# Fitting a helical minibinder to a DUF4426 domain

How can a binder cover a surface where oily and charged side chains lie side by side? Burying nonpolar groups is generally favorable, but stripping water from a charge is costly unless a suitable partner replaces it. Here a 63-residue minibinder faces that problem on its target, a DUF4426 domain-containing protein.

Target sequence: MRHFLLSIALMAVLWMPGYAGATQEYLYQRDVTVPAYQTLREFFDMPNRPGNYEVTLLSDGIGPLTFRLTRVRGEHESLIGSKRSYRVGAHDFQQRFNNPAGEDDLMVEISNSNPAATARVTMFVVELP

Starting binder: MTAREMLEHALDFLVRYLERNRGNLGNPDVREFYRSVAQRIAERFGVDKVEEPLEEIERRFFQ

A model of the two together, with the target as the first chain:
Amino acid sequence: MRHFLLSIALMAVLWMPGYAGATQEYLYQRDVTVPAYQTLREFFDMPNRPGNYEVTLLSDGIGPLTFRLTRVRGEHESLIGSKRSYRVGAHDFQQRFNNPAGEDDLMVEISNSNPAATARVTMFVVELP
Amino acid sequence: MTAREMLEHALDFLVRYLERNRGNLGNPDVREFYRSVAQRIAERFGVDKVEEPLEEIERRFFQ
Repeated sequence: MRHFLLSIALMAVLWMPGYAGATQEYLYQRDVTVPAYQTLREFFDMPNRPGNYEVTLLSDGIGPLTFRLTRVRGEHESLIGSKRSYRVGAHDFQQRFNNPAGEDDLMVEISNSNPAATARVTMFVVELP
Repeated sequence: MTAREMLEHALDFLVRYLERNRGNLGNPDVREFYRSVAQRIAERFGVDKVEEPLEEIERRFFQ
């Protein structure tokens, strides 16, 4: 808890409007709904520069839910990570995506194996320092 | 989207989760999920941004 007080001074500069043209870190958040027996695919056209990112997916749905992250470069796809979650009401998945050449994009896939219930999933994609 | 807006969405998810589980807040699985999400929020957005809103959430749900 004491560490909370040490960070206050850093935020004022980052929140100043009018600094158009400064490099912004990549930040994305969206809530999505995955219907029963469906797979939702979300494509991210990532910045064309070297960067490292963290993807966080959270859901209080029934599931089961399957999360997949796929690296995309042109027509080539390769799996970054995957998780199948059976934890009703408390699904989570966190995976890092490294893009050292700045040439790759990201595909997030969420499969809902529940036969009747939809699942709301909160997605974060945040660039790491 | 701004970092502040992302924080607000993350905190809103946490509040909605706790509201849905209000009758079951003594369950260790619920508490563990809450703690995990709260920790991820603090790590992502900075402790100084989350201390007050997380303390308010704790007062609201764990009193």

All structures and binding effects here are computed, and only experiments could confirm them.

Each step mutates the current lead, the best design so far. Residues belong to the binder unless marked as the target's.

## Helices 1 and 2

Problem 1. Y17 lies in helix 1 of the starting design, which has no reliable docking position and so no assignable contacts. Would Y to F at position 17 be a predicted gain or loss for binding?

Solution. A loss, so the starting design stays. Removing the hydroxyl leaves the docking unresolved, with no contacts to explain the result.

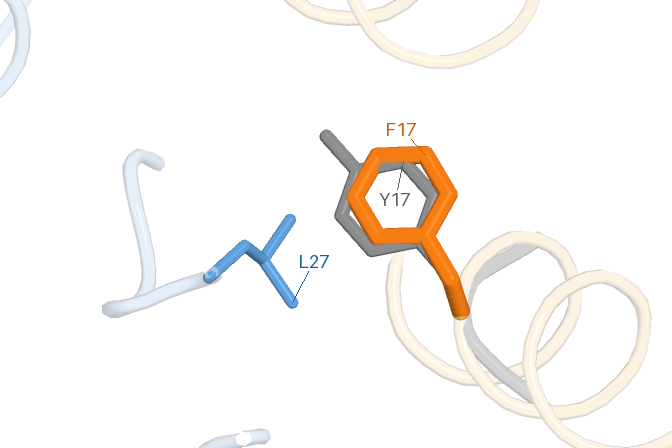
Y to F at position 17 near target L27, with the old binder laid onto the new pose (old side chain gray, new orange, target residues blue). The close-ups each come from a single predicted structure, whose polar contacts are dashed; the text follows the consensus of the predictions, so the two can differ.

Problem 2. D29, in helix 2, likewise has no assignable partner. Is the variant with D to T at position 29 predicted to bind more tightly than the current lead?

Solution. Yes, and it becomes the current lead. The binder now has a defined placement, with T29 just grazing target R87 and A90. Such light contact explains little, though a neutral side chain may be cheaper to shield from water than a carboxylate.

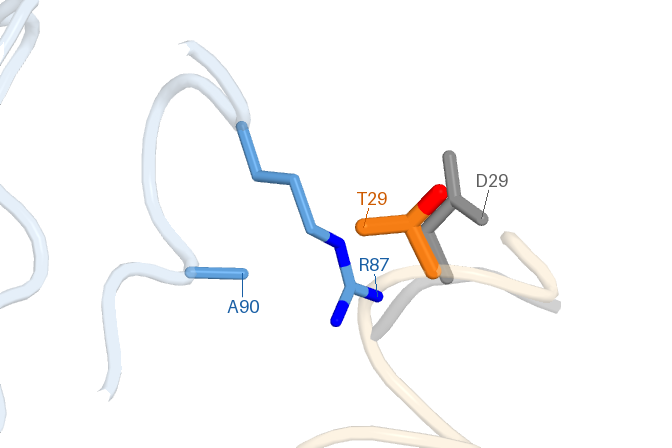
D to T at position 29 near target R87 and A90, with the old binder laid onto the new pose.

Problem 3. R44, in helix 2, forms a salt bridge with target E25 and rests against target V126. Is R to F at position 44 worth synthesizing for tighter binding?

Solution. No, predicted binding is far worse, and the docking becomes uncertain. Phenylalanine offers nonpolar surface but presumably cannot make up for the lost charge pair.

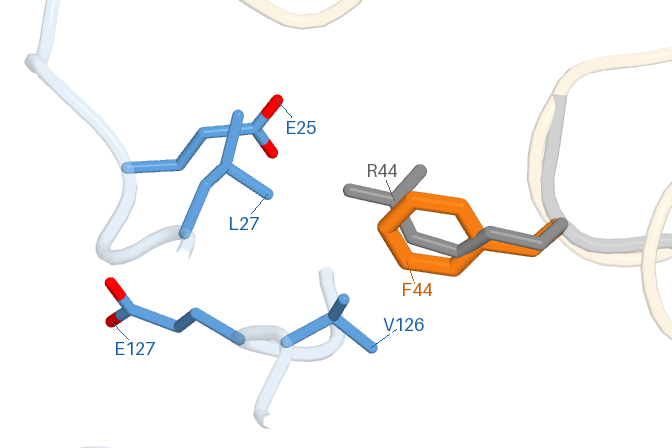
R to F at position 44, overlaid on the earlier pose, with target E25, L27 and V126.

Problem 4. F13, in helix 1, lies against target L58 and T122. True or false: F to Y at position 13 weakens predicted binding.

Solution. True, it weakens, and the binder has no dependable placement. The added hydroxyl may crowd this contact or become buried without a hydrogen-bond partner.

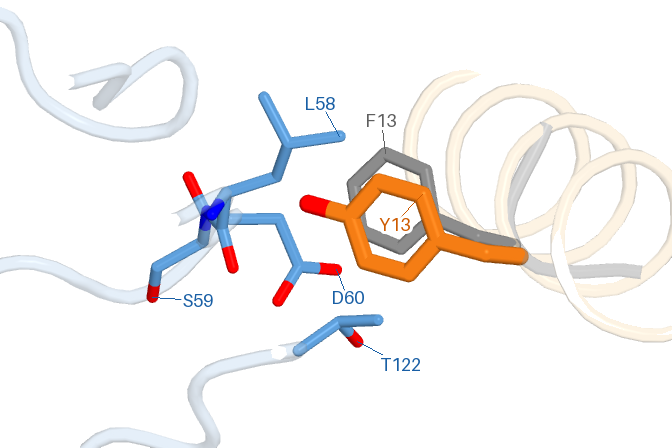
F to Y at position 13, overlaid on the earlier pose, with target L58 and T122.

Problem 5. In helix 2, R40 touches target Q94 and pairs with target D92, while R44 pairs with target E25. Would R to I at position 40 plus R to E at position 44 be a gain or a loss?

Solution. A large predicted loss, with no clear binding mode. Both salt bridges become impossible, and E44 may repel target E25, but the two effects cannot be separated.

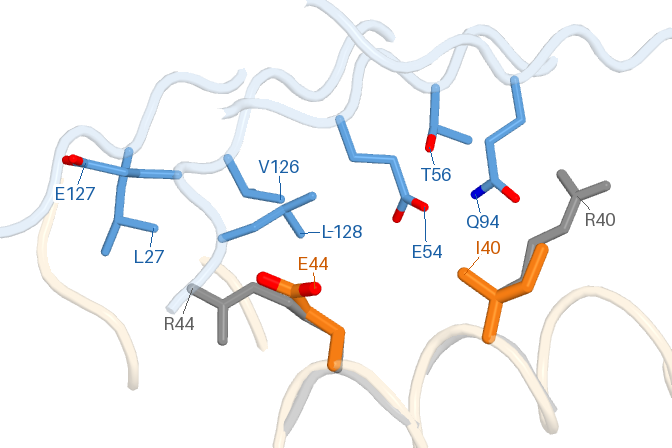
R to I at position 40 and R to E at position 44, overlaid on the earlier pose, with target E54, Q94 and V126.

Problem 6. R44 reaches target E25 with its charge and also contacts target V126. Does R to V at position 44 give tighter binding?

Solution. No, modelled binding is weaker and the placement is unreliable. Small valine and bulky phenylalanine both lose here, suggesting that nonpolar contact cannot replace arginine's charge and reach.

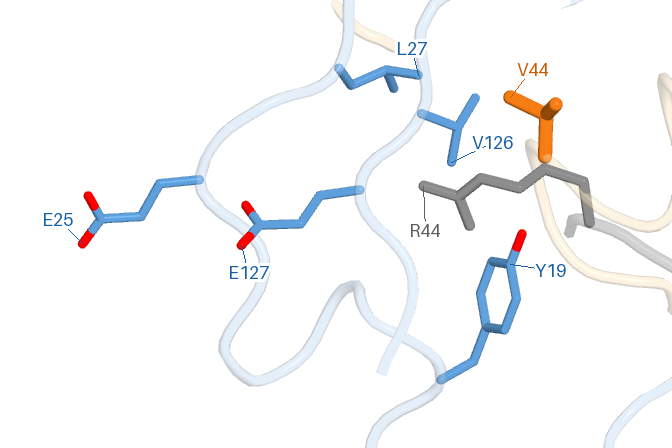
R to V at position 44, with target E25, L27 and V126.

## Helix 3 and positions across the binder

Problem 7. M6, in helix 1, touches target L27, Y28, Q29, F124 and V126, while E55, in helix 3, has no lasting target contact. Is M to Q at position 6 plus E to Y at position 55 worth making?

Solution. No, it is expected to bind far worse, and its docking is unresolved. A polar amide may suit the target's F124 and V126 poorly, although Y55 could also contribute.

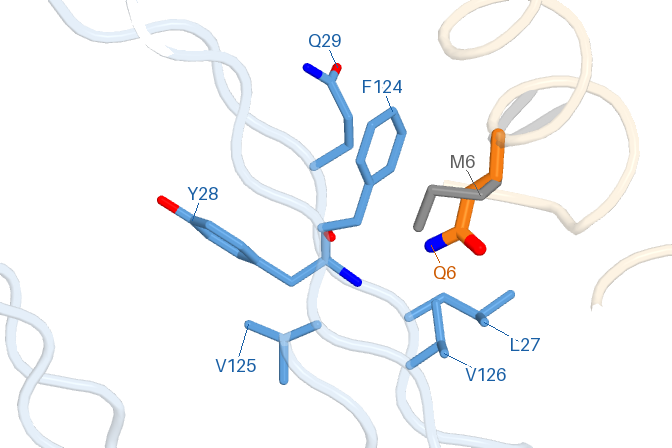
M to Q at position 6, overlaid on the earlier pose, with target L27, F124 and V126.

Problem 8. Neither R35 in helix 2 nor E58 in helix 3 consistently touches the target. True or false: R to L at position 35 plus E to V at position 58 weakens binding.

Solution. True, predicted binding is much weaker, with no trustworthy placement. Contacts do not explain this. The lost charges may have helped stabilize the binder's own helices.

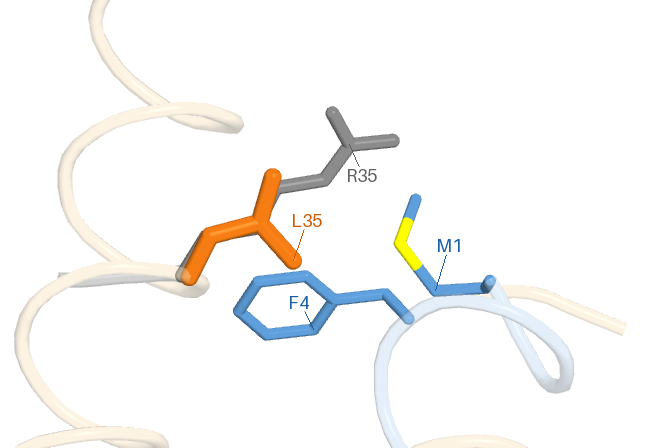
R to L at position 35, overlaid on the earlier pose, with target M1 and F4.

Problem 9. R35 and E55 both lack a regular target partner. Would R to W at position 35 plus E to V at position 55 be a gain or a loss?

Solution. A predicted loss, and the docking is uncertain. Again two charges give way to hydrophobic groups, and no lost target contact accounts for the result.

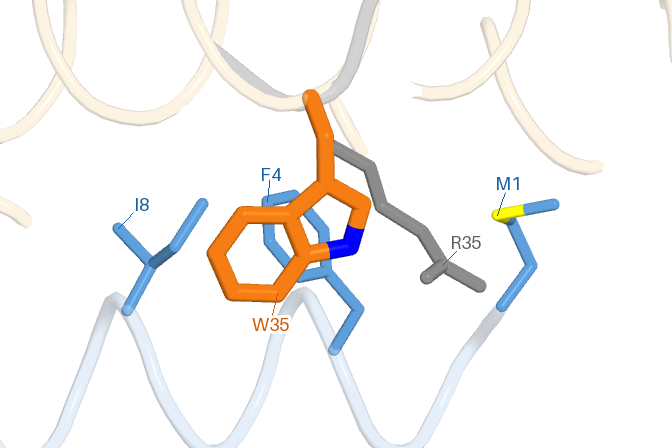
R to W at position 35, overlaid on the earlier pose, with target M1, F4 and I8.

Problem 10. R16, in helix 1, pairs with target D31 but sits near the like charge of target R120. R31, in helix 2, has no consistent target contact. Does R to E at position 16 plus R to W at position 31 tighten binding?

Solution. No, computed binding is far weaker, with no settled placement. Repulsion from target D31 may outweigh any attraction to target R120, though the tryptophan's share is unknown.

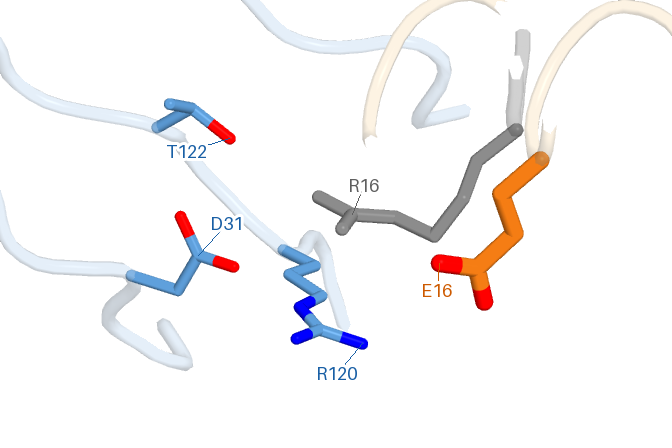
R to E at position 16, overlaid on the earlier pose, with target D31 and R120.

Problem 11. V37, in helix 2, sits against target L58. Is V to F at position 37 worth synthesizing for tighter binding?

Solution. No, it is predicted to bind far worse and no longer docks reliably. Both side chains are nonpolar, so size is the likely problem: the ring may hold the helix away from the target.

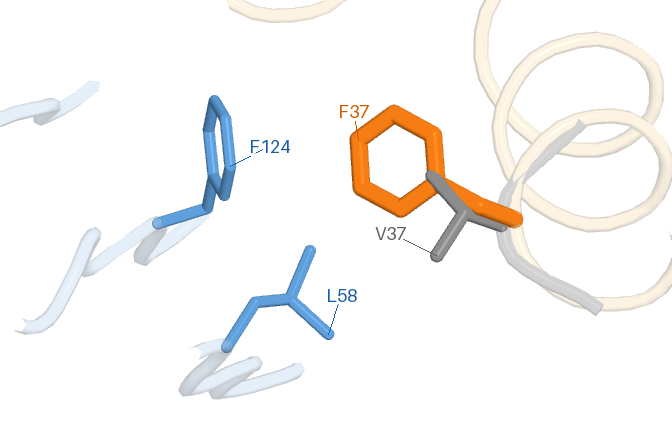
V to F at position 37, overlaid on the earlier pose, with target L58 and F124.

Problem 12. E58 makes no sustained contact with the target. True or false: E to F at position 58 weakens predicted binding.

Solution. True, by a large margin, and the placement becomes doubtful. The contacts offer no reason. Together with step 8, this hints that glutamate here supports the binder itself.

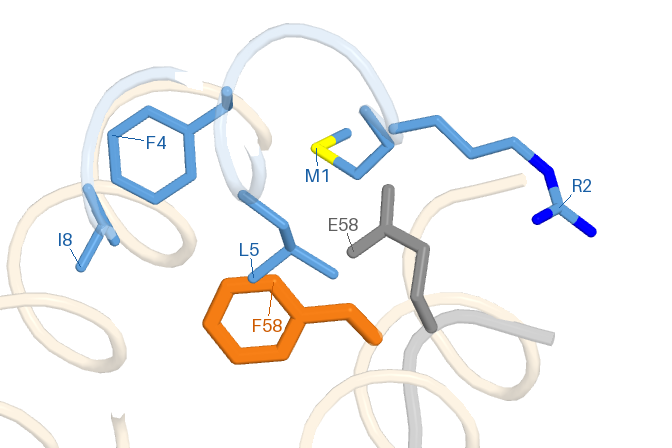
E to F at position 58, overlaid on the earlier pose, with target F4, L5 and I8.

Problem 13. L54, also in helix 3, has no regular target partner. Would L to A at position 54 be a gain or a loss?

Solution. A large predicted loss, leaving no clear binding mode. The cause is probably indirect: leucine may fill space between the binder's helices that alanine leaves empty.

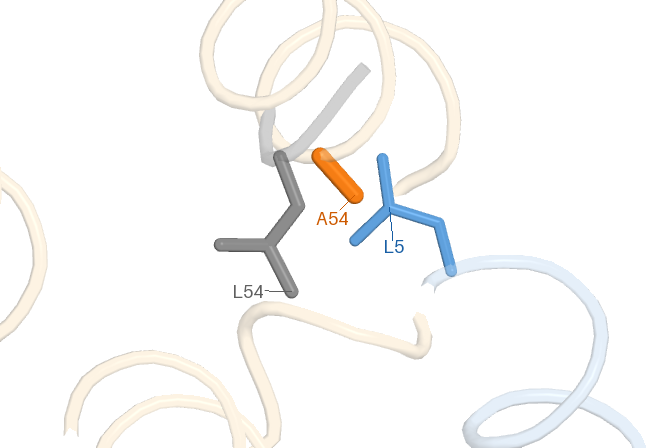
L to A at position 54, overlaid on the earlier pose, with target L5.

## The nonpolar patches and their charged rim

Problem 14. F13 covers target L58 and T122, while R44 meets target E25 and V126. Does F to W at position 13 plus R to N at position 44 give tighter binding?

Solution. No, modelled binding is far weaker and the docking is unresolved. Tryptophan may be too large, and asparagine is short and uncharged. Both ideas fit earlier steps, but this pair isolates neither.

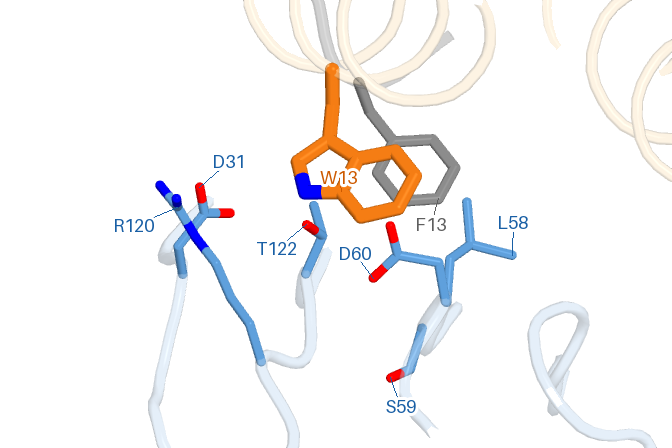
F to W at position 13, overlaid on the earlier pose, with target L58, R120 and T122.

Problem 15. In helix 1, A3 only brushes target L27, while M6 spreads across target L27, Y28, Q29, F124 and V126. Is A to R at position 3 plus M to L at position 6 worth making?

Solution. Yes, predicted binding is far better, and both mutations join T29 in the current lead. R3 lies against target E25 and L27, forming a salt bridge with the glutamate. L6 confines itself to target F124 and V126. The new charge pair and a compact nonpolar fit may both help, but neither can take sole credit.

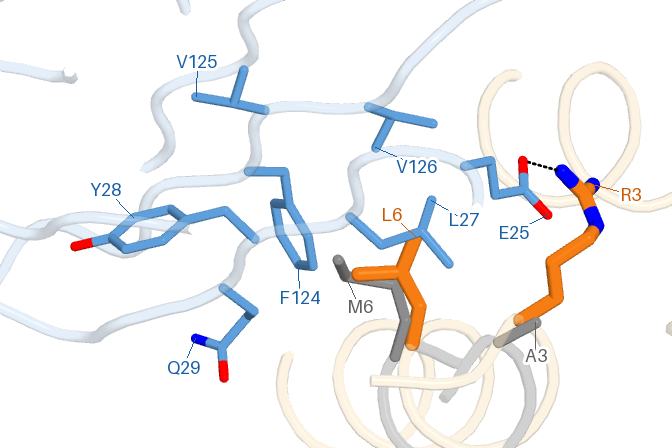
A to R at position 3 and M to L at position 6, with target E25, L27, F124 and V126.

Problem 16. L6 rests on target F124 and V126. Y17 touches target D60 and hydrogen-bonds to the backbone of target G89. True or false: L to Y at position 6 plus Y to L at position 17 weakens binding.

Solution. True, the predicted loss is large, with no dependable placement. Tyrosine may crowd position 6, and leucine at 17 cannot supply the hydrogen bond. Either could be responsible.

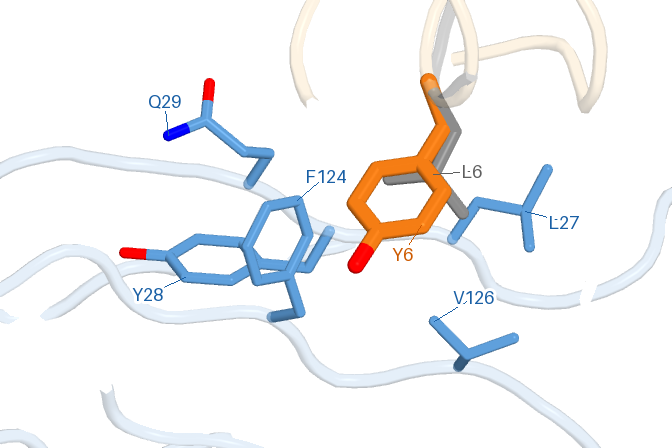
L to Y at position 6, overlaid on the earlier pose, with target F124 and V126.

Problem 17. R3 pairs with target E25 and touches target L27, while R40 pairs with target D92 and touches target Q94. Would R to A at position 3 plus R to K at position 40 be a gain or a loss?

Solution. A large predicted loss. K40 keeps the salt bridge and the neighboring contact, whereas A3 only skims target E25 and L27. This points toward the loss of R3, although lysine may also be an imperfect substitute.

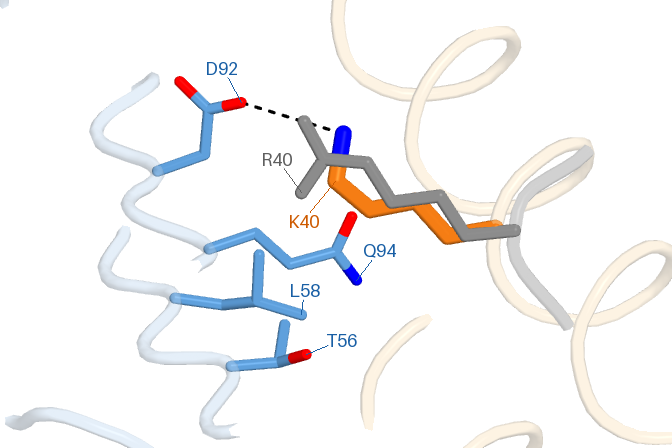
R to K at position 40, with target D92 and Q94.

Problem 18. T29 now rests against target R87. Does T to D at position 29, which restores the starting residue, tighten binding?

Solution. No, computed binding is far weaker, even though D29 forms a salt bridge with target R87. The contacts alone do not explain this. Perhaps the bridge fails to repay the cost of dehydrating its charges, which would also fit step 2.

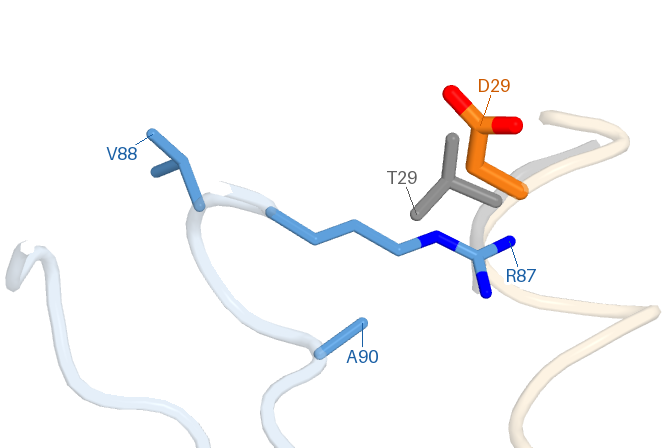
T to D at position 29, with target R87, V88 and A90.

Problem 19. R3 and R40 form salt bridges with target E25 and D92, respectively. Is R to D at position 3 plus R to E at position 40 worth synthesizing?

Solution. No, it is expected to bind far worse and has no reliable docking position. Two attractions probably become repulsions, though their separate costs are unknown.

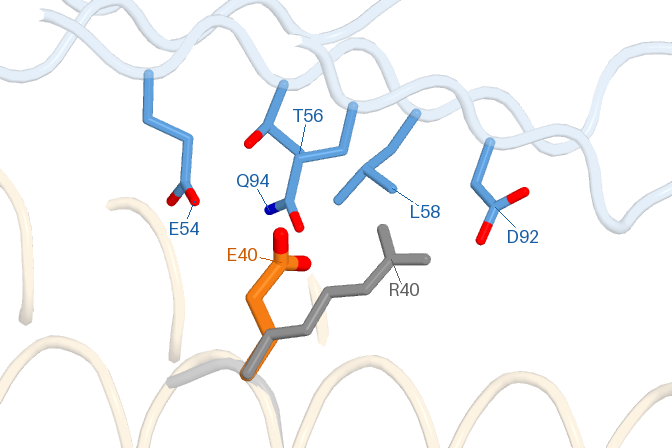
R to E at position 40, overlaid on the earlier pose, with target E54, D92 and Q94.

## The whole interface

The best design is the lead from step 15, predicted to bind far better than the start. It carries A to R at position 3, M to L at position 6 and D to T at position 29, and its interface is modelled with confidence.

Final binder: MTRRELLEHALDFLVRYLERNRGNLGNPTVREFYRSVAQRIAERFGVDKVEEPLEEIERRFFQ

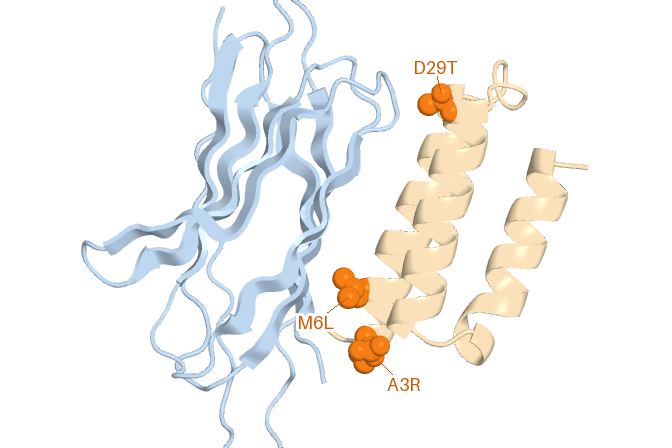
The final complex, with the target pale blue, the binder pale orange and side chains that differ from the start as orange spheres.

The predictions favor closely fitted nonpolar side chains over the target's strands. L6 and A10 cover target F124, with L6 also reaching target V126, while F13, F33 and V37 gather around target L58. Phenylalanine is preferred to tyrosine at 13, and valine to phenylalanine at 37.

Around this center, they favor arginines facing acids: R3 with target E25, R16 with target D31, R20 with target D60 and R40 with target D92. R44, earlier paired with target E25, meets target E54 in the final model. Y17 hydrogen-bonds to the backbone of target G89, and H9 to target Q29. Beside target R87, neutral threonine is preferred to aspartate at 29, while E32 supplies a salt bridge. Positions 9, 10, 20, 32 and 33 are never mutated, so their roles rest on modelled contacts alone.

The predictions argue against enlarging the central side chains or making them polar, and against removing or reversing the surrounding positive charges. They also discourage treating residues without target contacts, such as L54 and E58, as free to change, or assuming that every added salt bridge is a gain.